The target is acylphosphatase from Candidatus Peregrinibacteria.

Target sequence: MPARSIHITGKVQNVCFRAAAQEKAKECGLCGWVRNTKQGGVEIYAEGDENALDALEQWCHSGPSAAKVERVTTKEAEQEGLSDFTIAY

Starting minibinder sequence: SILSEMLENFEEVMKENKNLPIDPRDAMIDLLDNIIDVLEEEGGSEKEKKALKEAKELREQLMKMPSRGGPSKAIKYFMEKIKKIVKIVD

This is the structural model for those sequences.
Amino acid sequence: MPARSIHITGKVQNVCFRAAAQEKAKECGLCGWVRNTKQGGVEIYAEGDENALDALEQWCHSGPSAAKVERVTTKEAEQEGLSDFTIAY
Amino acid sequence: SILSEMLENFEEVMKENKNLPIDPRDAMIDLLDNIIDVLEEEGGSEKEKKALKEAKELREQLMKMPSRGGPSKAIKYFMEKIKKIVKIVD
């Protein structure tokens, strides 16, 4: 039922952010997708349990070790009804 | 170079994965996608065309590898191939 759109800025592209986010989301039991944006950031759409969404969002403030996250911005989103968590292009 | 930096970042992240064991196959596919994007944007030289072709072929091979079940020998093989691709344009 709950769904969120999470936007991450900083040194977050080309640091395995998408692969790490995919693994974290699967660990949390979330469905959705992650992609790089033209502005040099990362965008995540995730749907699932509220506590799992909180855990994913909290992780996004750090990301993988090579990332330097500057800002995490979250909005409520409409559920898309996805069955997996994938890297989108 | 941007490709060498990508490789350094990849190696750092894979060493620091105690709390989140990233699937090496998925991480290598993501790395190859980033390399392909850069080579397609810059393209043109014979070295860049060769590297692009090899990166695409290696990505296809990697997609056939089973997730999380692959032997460490296979992971090492793919990493050595990725390093060679980066060296083509270095």
């Amino acid at each position: 039922m709950p769904a969120r759109s999470i936007h991450i800025t900083g040194k977050v592209q080309n640091v395995c952010f998408r692969a790490a986010a995919q693994e974290k989301a699967k660990e949390c039991g979330l469905c959705g997708w992650v992609r790089n944006t033209k502005q040099g950031g990362v965008e995540i759409y995730a749907e699932g349990d509220e506590n799992a969404l909180d855990a994913l969002e909290q992780w996004c403030h750090s990301g993988p070790s090579a990332a330097k996250v500057e800002r995490v911005t979250t909005k409520e989103a409409e559920q898309e009804g996805l069955s997996d968590f994938t890297i989108a292009y | 170079s941007i490709l060498s930096e990508m490789l350094e970042n990849f190696e750092e992240v894979m060493k620091e994965n105690k709390n989140l064991p990233i699937d090496p196959r998925d991480a290598m596919i993501d790395l190859l996608d980033n390399i392909i994007d850069v080579l397609e944007e810059e393209g043109g030289s014979e070295k860049e065309k060769k590297a692009l072709k090899e990166a695409k072929e290696l990505r296809e091979q990697l997609m056939k590898m089973p997730s999380r079940g692959g032997p460490s020998k296979a992971i090492k093989y793919f990493m050595e191939k990725i390093k060679k691709i980066v060296k083509i344009v270095d």

All structures and effects on binding described here are computed predictions, not laboratory measurements.

## Design 1: I22H+N34Q

I22H+N34Q is predicted to impair binding severely. In the starting design, loop residue Ile22 rests against the target's Ala19 and Ala20, while Asn34 on helix 2 hydrogen-bonds to target Arg18. The double mutant has no reliable pose, and neither mutation can be singled out. The starting design remains the incumbent, the best so far and the basis for further mutations.

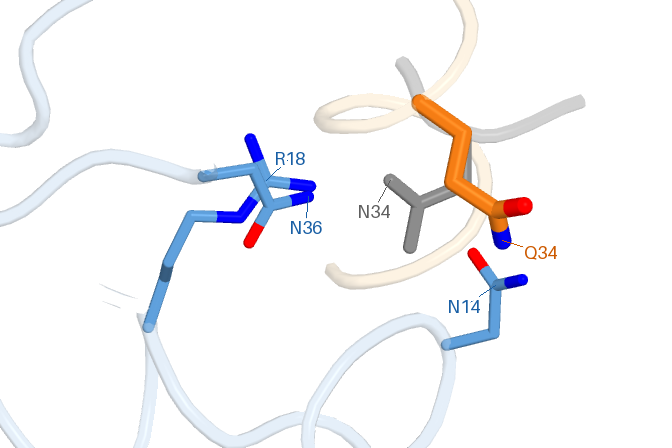
N34Q, with the old side chain gray, the new one orange, and target Asn14, Arg18 and Asn36 blue. Each close-up shows one of several predicted models, with close polar atoms joined by dashes; some don't hold up in repeat predictions, and the text doesn't count them.

## Design 2: N34H

The N34H design is expected to be a much weaker binder and is discarded. Where asparagine offers target Arg18 a hydrogen bond, histidine leaves the binder's placement uncertain. Its larger, rigid ring may fit poorly beside the arginine.

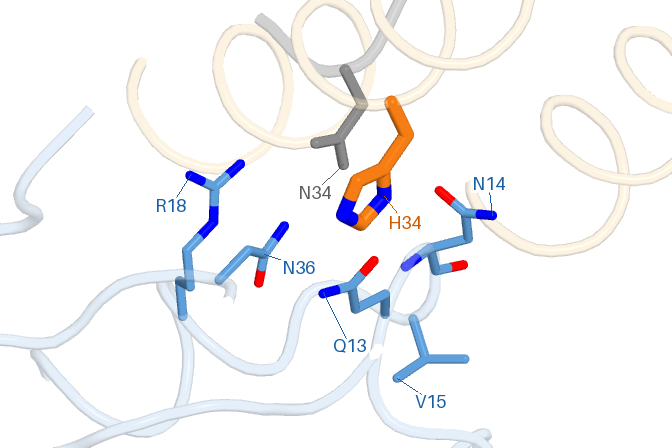
N34H among target Gln13, Asn14, Val15, Arg18 and Asn36.

## Design 3: M6L+E12D

M6L+E12D underperforms badly in silico, so the incumbent stands. On the binder's helix 1, Met6 contacts target Asn14 and Glu12 contacts target Ala66. Branched leucine or shorter aspartate might fail to reach its partner, but the mutant yields no dependable complex in which to check.

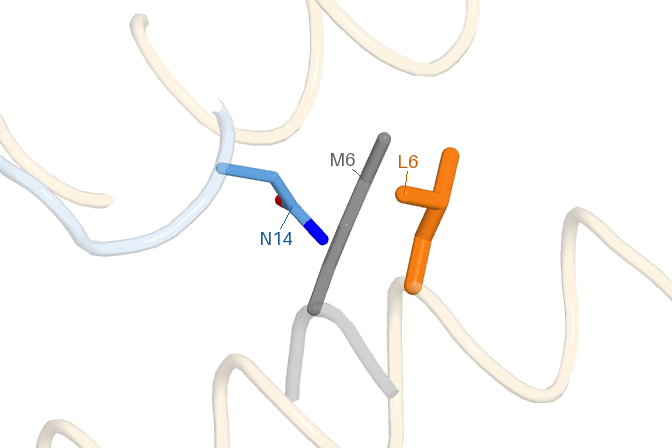
M6L beside target Asn14.

## Design 4: V13F

With V13F, the binder is predicted to bind far worse, and the mutation is dropped. Val13 on helix 1 nestles among the target's Cys16, Pro64 and Ala66. Phenylalanine is also hydrophobic but gives no convincing pose, suggesting that this nonpolar patch lacks room for a ring.

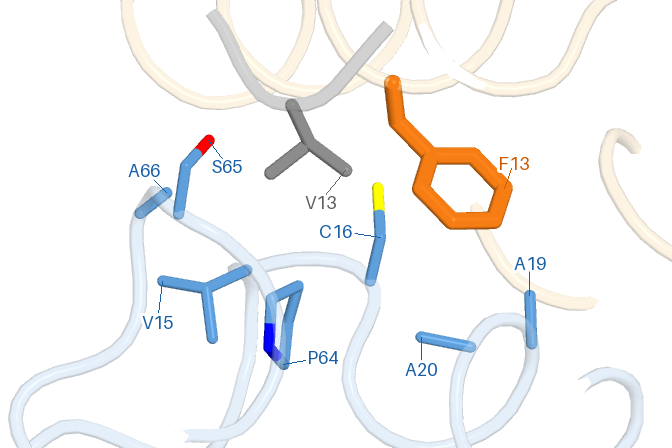
V13F with target Val15, Cys16, Ala19, Ala20, Pro64, Ser65 and Ala66.

## Design 5: N34S

N34S is predicted to leave binding about unchanged and is not adopted. Serine preserves the hydrogen bond to target Arg18, although binder Leu20 loses touch with target Ala20. A small polar side chain apparently serves as well as asparagine here.

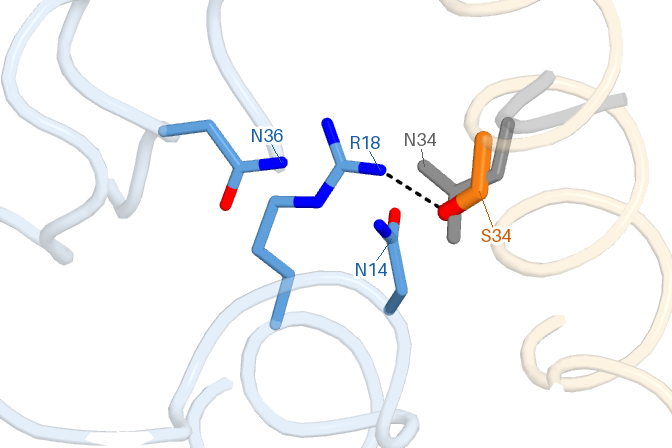
N34S near target Asn14, Arg18 and Asn36.

## Design 6: E12V

In silico, E12V roughly matches the incumbent, which stays. Glutamate lies against target Ala66, whereas valine only grazes target Ser65. Neither the charge nor the original contact at this helix 1 position seems essential.

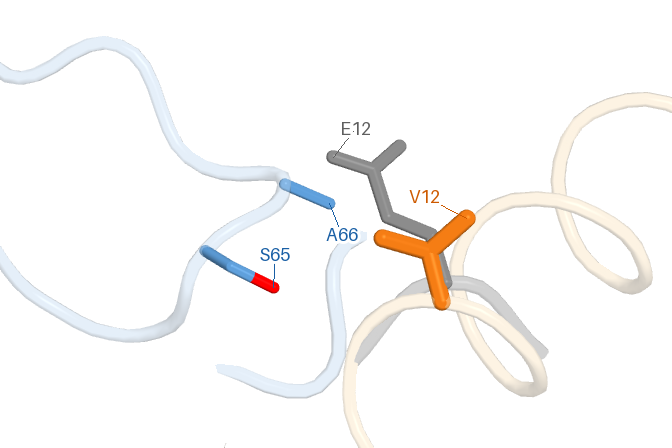
E12V beside target Ser65 and Ala66.

## Design 7: N9R

N9R is predicted to impair binding greatly and is set aside. Asn9 on helix 1 hydrogen-bonds to the backbone of target Asn14 and sits against target Val15 and Ala66. With arginine, no trustworthy pose emerges. Bonding to a backbone demands precise spacing, which the much longer side chain probably cannot provide.

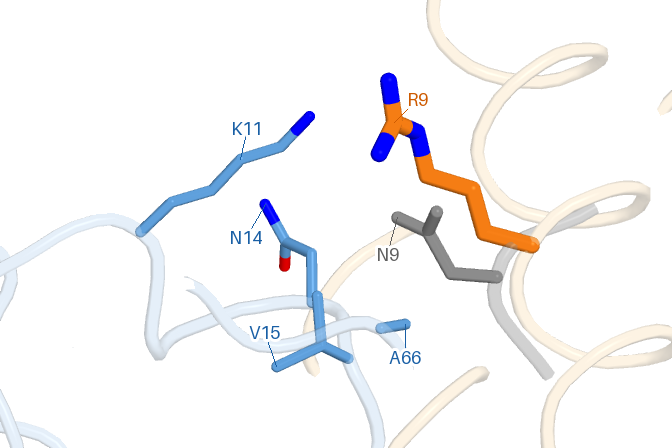
N9R with target Lys11, Asn14, Val15 and Ala66.

## Design 8: E12Y+I22R

The E12Y+I22R design is expected to be a far weaker binder, and neither mutation is kept. The incumbent's Glu12 meets target Ala66 and its Ile22 covers target Ala19 and Ala20, but the mutant's contacts are uncertain. Charged arginine plausibly suits those small nonpolar residues poorly, though tyrosine may also contribute.

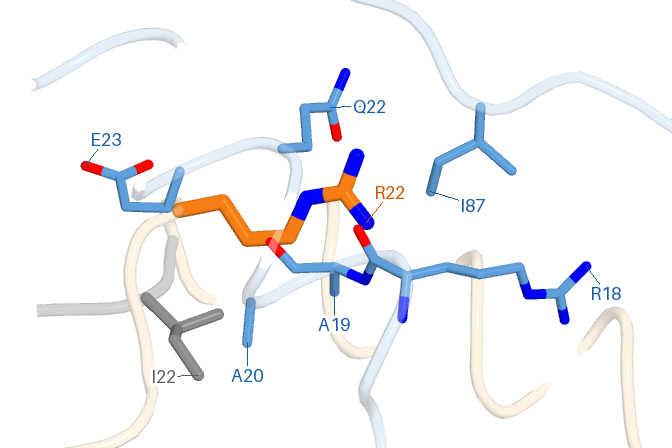
I22R, laid onto the incumbent's pose, with target Arg18, Ala19, Ala20, Gln22, Glu23 and Ile87.

## Design 9: R68Y

R68Y makes little predicted difference to binding, and the incumbent holds. Arg68, in a binder loop, forms a salt bridge with target Glu23, while tyrosine finds no lasting partner. Binder Leu20 also slips off target Ala20. The salt bridge therefore appears dispensable.

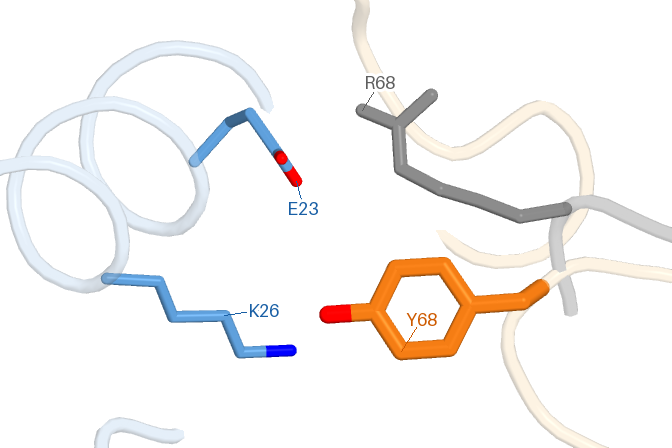
R68Y near target Glu23 and Lys26.

## Design 10: M6L+L20V

A binder carrying M6L+L20V is predicted to bind much worse and goes no further. The incumbent's Met6 touches target Asn14, and its loop residue Leu20 lies across target Ala20, Glu23, Lys24 and Trp59. The mutant cannot be placed reliably. Valine may be too short for that surface, but M6L, shared with design 3, is also suspect.

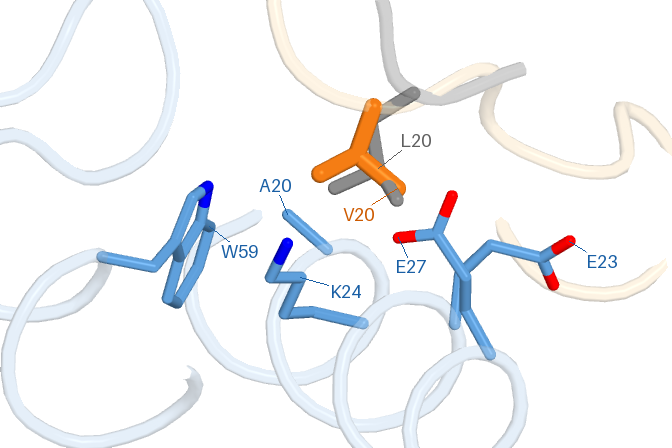
L20V with target Ala20, Glu23, Lys24, Glu27 and Trp59.

## Design 11: R68L

R68L underperforms in silico, so arginine stays. Leucine cannot form the salt bridge to target Glu23, and the pose becomes uncertain. Since tyrosine gives up the same bridge without evident cost, the contacts do not explain this result.

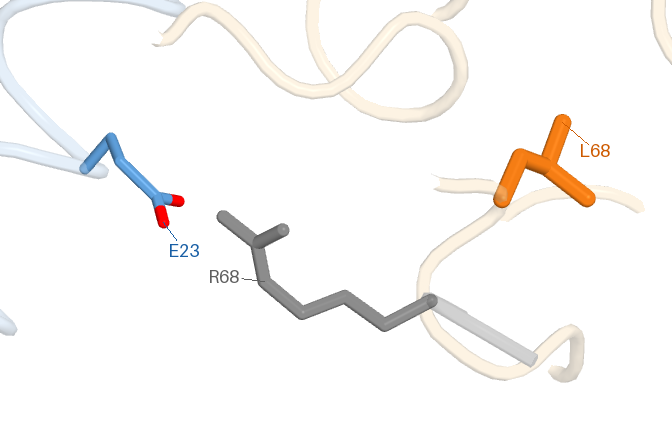
R68L beside target Glu23.

## Design 12: E16I+L20T

E16I+L20T is predicted to impair binding and is not retained. On helix 1, Ile16 contacts target Ser65 just as glutamate does. Thr20 keeps target Lys24 but loses Ala20, Glu23 and Trp59. Reduced coverage by the smaller, more polar threonine is the likelier cause, although the mutations are not tested separately.

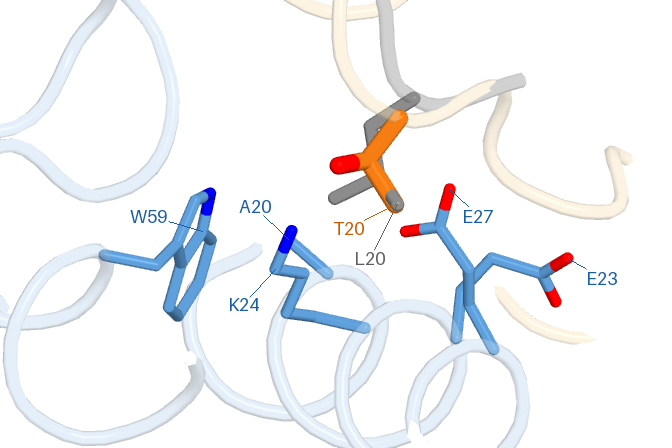
L20T with target Ala20, Glu23, Lys24, Glu27 and Trp59.

## Design 13: D30A

The D30A design is expected to be a much weaker binder, leaving the incumbent in place. Asp30 on helix 2 lies against target Arg18 and Ala19 and forms a salt bridge with the arginine. Alanine removes the carboxylate and no credible pose remains, which suggests that this charge pair anchors the interface.

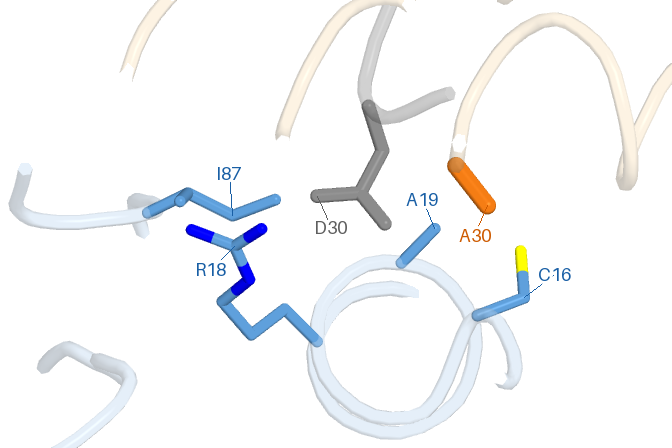
D30A among target Cys16, Arg18, Ala19 and Ile87.

## Design 14: N34D

N34D is predicted to improve binding, and this design becomes the incumbent. The hydrogen bond to target Arg18 turns into a salt bridge, and Asp34 also touches target Asn14. Nearby, binder Asp30 gains a hydrogen bond to the backbone of target Ala19. Aspartate probably helps by adding a complementary charge with almost no change in shape.

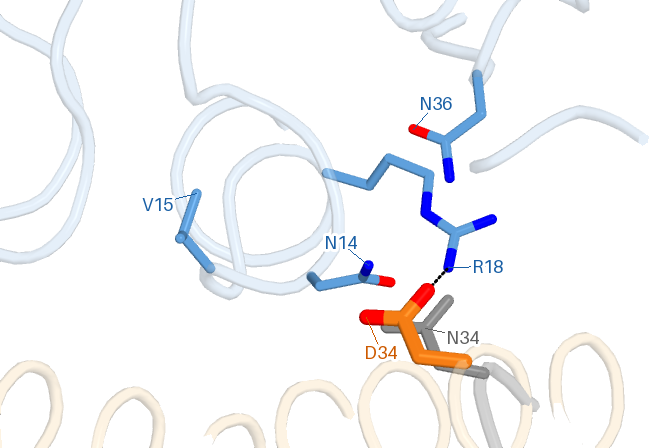
N34D with target Asn14, Val15, Arg18 and Asn36.

## Design 15: D30E

Added to N34D, D30E outperforms the incumbent in silico and is carried forward. Glu30 retains the salt bridge to target Arg18, reaches target Cys16, and extends its backbone hydrogen bonding from Ala19 to Phe17 and Arg18 as well. Binder Asp33 ceases to rest against target Tyr89. The extra methylene likely brings the carboxylate to the start of the target's helix, where exposed backbone NH groups welcome a negative charge.

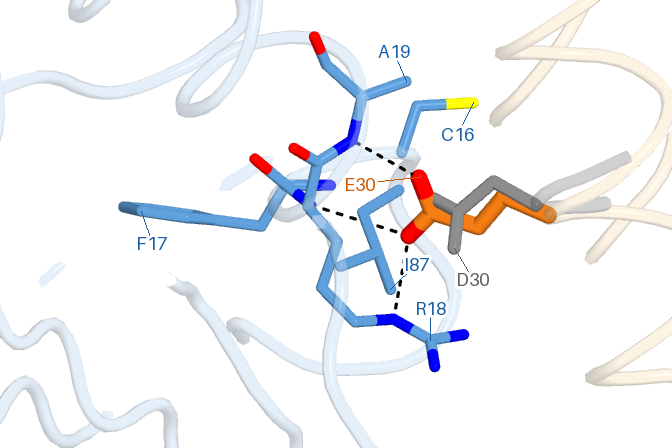
D30E with target Cys16, Phe17, Arg18, Ala19 and Ile87.

## Design 16: D26N

With D26N, the design is predicted to bind better, and the mutation joins N34D and D30E. Asp26 on helix 2 only brushes target Ala19 and Gln22, whereas asparagine hydrogen-bonds to Gln22. An amide can both donate and accept hydrogen bonds, which may make it the more adaptable partner for glutamine.

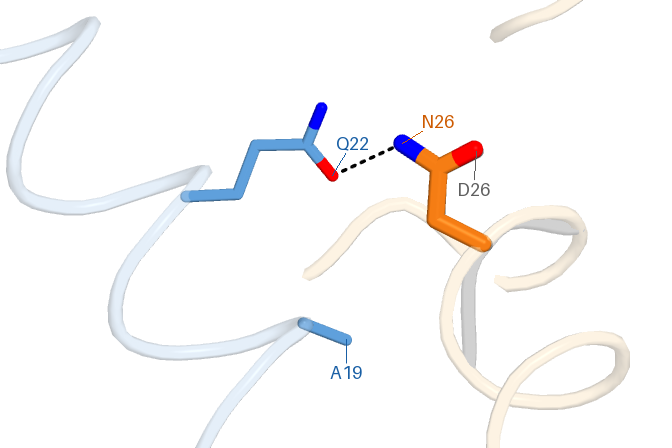
D26N beside target Ala19 and Gln22.

## Design 17: L20Y+R68H

L20Y+R68H underperforms in silico and is abandoned. Tyr20 keeps leucine's contacts with target Lys24 and Trp59 but loses Ala20 and Glu23. His68 trades the salt bridge to target Glu23 for a hydrogen bond. The flat tyrosine ring may follow this surface less closely than leucine, but either loop mutation could be responsible.

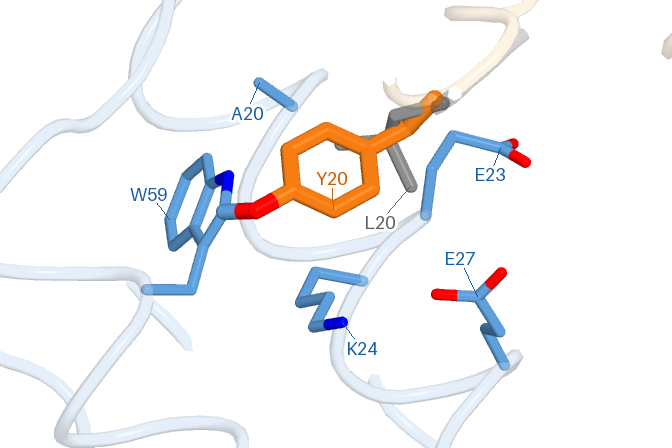
L20Y with target Ala20, Glu23, Lys24, Glu27 and Trp59.

## Design 18: L32I

The L32I design is expected to bind about as well as the incumbent and does not replace it. Neither side chain at this helix 2 position makes persistent contact with the target, consistent with a neutral exchange of hydrophobic isomers.

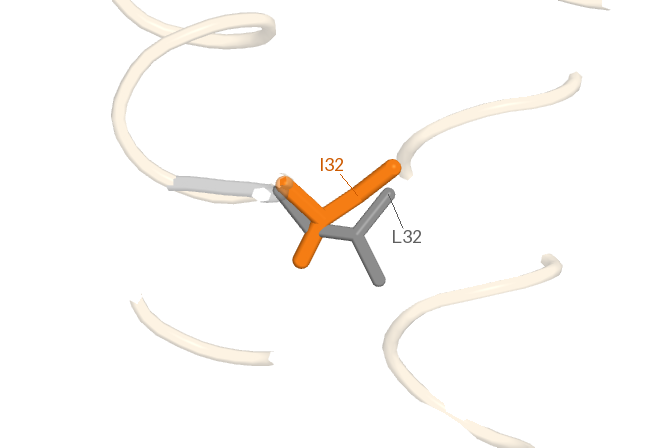
L32I, with no target residue close enough to be drawn.

## Design 19: I29L+R59F

The I29L+R59F design is expected to be a stronger binder and becomes the incumbent. Ile29 on helix 2 has no stable target partner, and Arg59 on helix 3 only skims target Tyr89. Both Leu29 and Phe59 settle against that tyrosine, plausibly giving its ring a hydrophobic cover, though their individual contributions are unknown.

Elsewhere, binder Asp33 exchanges its hydrogen bond to Tyr89 for a salt bridge with target Arg18, and binder Asp34 gains a hydrogen bond to target Asn36. The salt bridge between binder Glu5 and target Lys11 is lost.

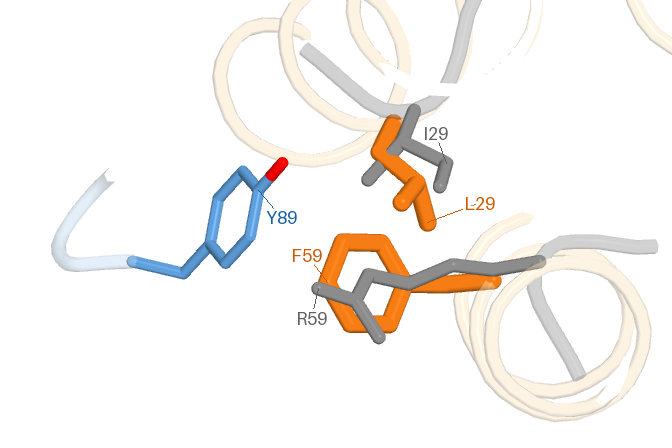
I29L+R59F beside target Tyr89.

## The resulting binder

The best design overall carries D26N+I29L+D30E+N34D+R59F. It has a confidently modelled interface and is predicted to bind far better than the starting design.

Final sequence: SILSEMLENFEEVMKENKNLPIDPRNAMLELLDDIIDVLEEEGGSEKEKKALKEAKELFEQLMKMPSRGGPSKAIKYFMEKIKKIVKIVD

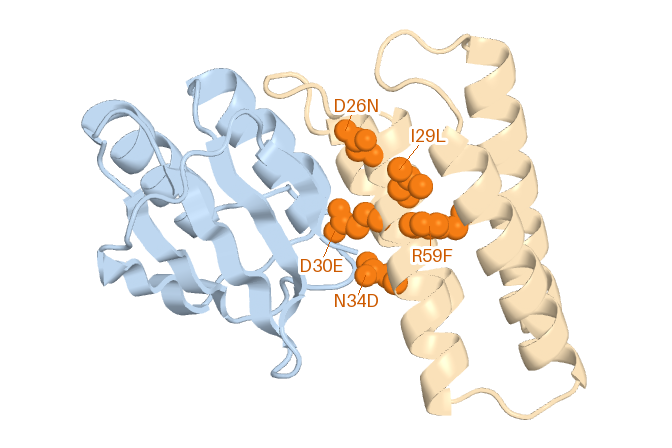
The whole final complex, with the target pale blue, the binder pale orange, and side chains that differ from the start as orange spheres.

## What the target wants

The predictions favor acidic side chains on the binder's helix 2 around target Arg18: glutamate at position 30, long enough to reach the backbone of target Phe17 through Ala19, and aspartates at 33 and 34. They also favor asparagine at 26 facing target Gln22, and the hydrophobic pair Leu29 and Phe59 against target Tyr89.

Elsewhere, they favor keeping the binder's original fit: short, polar Asn9 at the backbone of target Asn14, compact Val13 among target Cys16, Pro64 and Ala66, and probably nonpolar Met6, Leu20 and Ile22, which are changed only in double mutants. Binder positions 12, 32 and 68 each tolerate at least one substitution.

The predictions argue against removing the binder's carboxylate at 30, adding bulk at 9, 13 or 34, and placing leucine at 68. More tentatively, they disfavor leucine at 6, shorter or aromatic side chains at 20, and polar or charged ones at 22.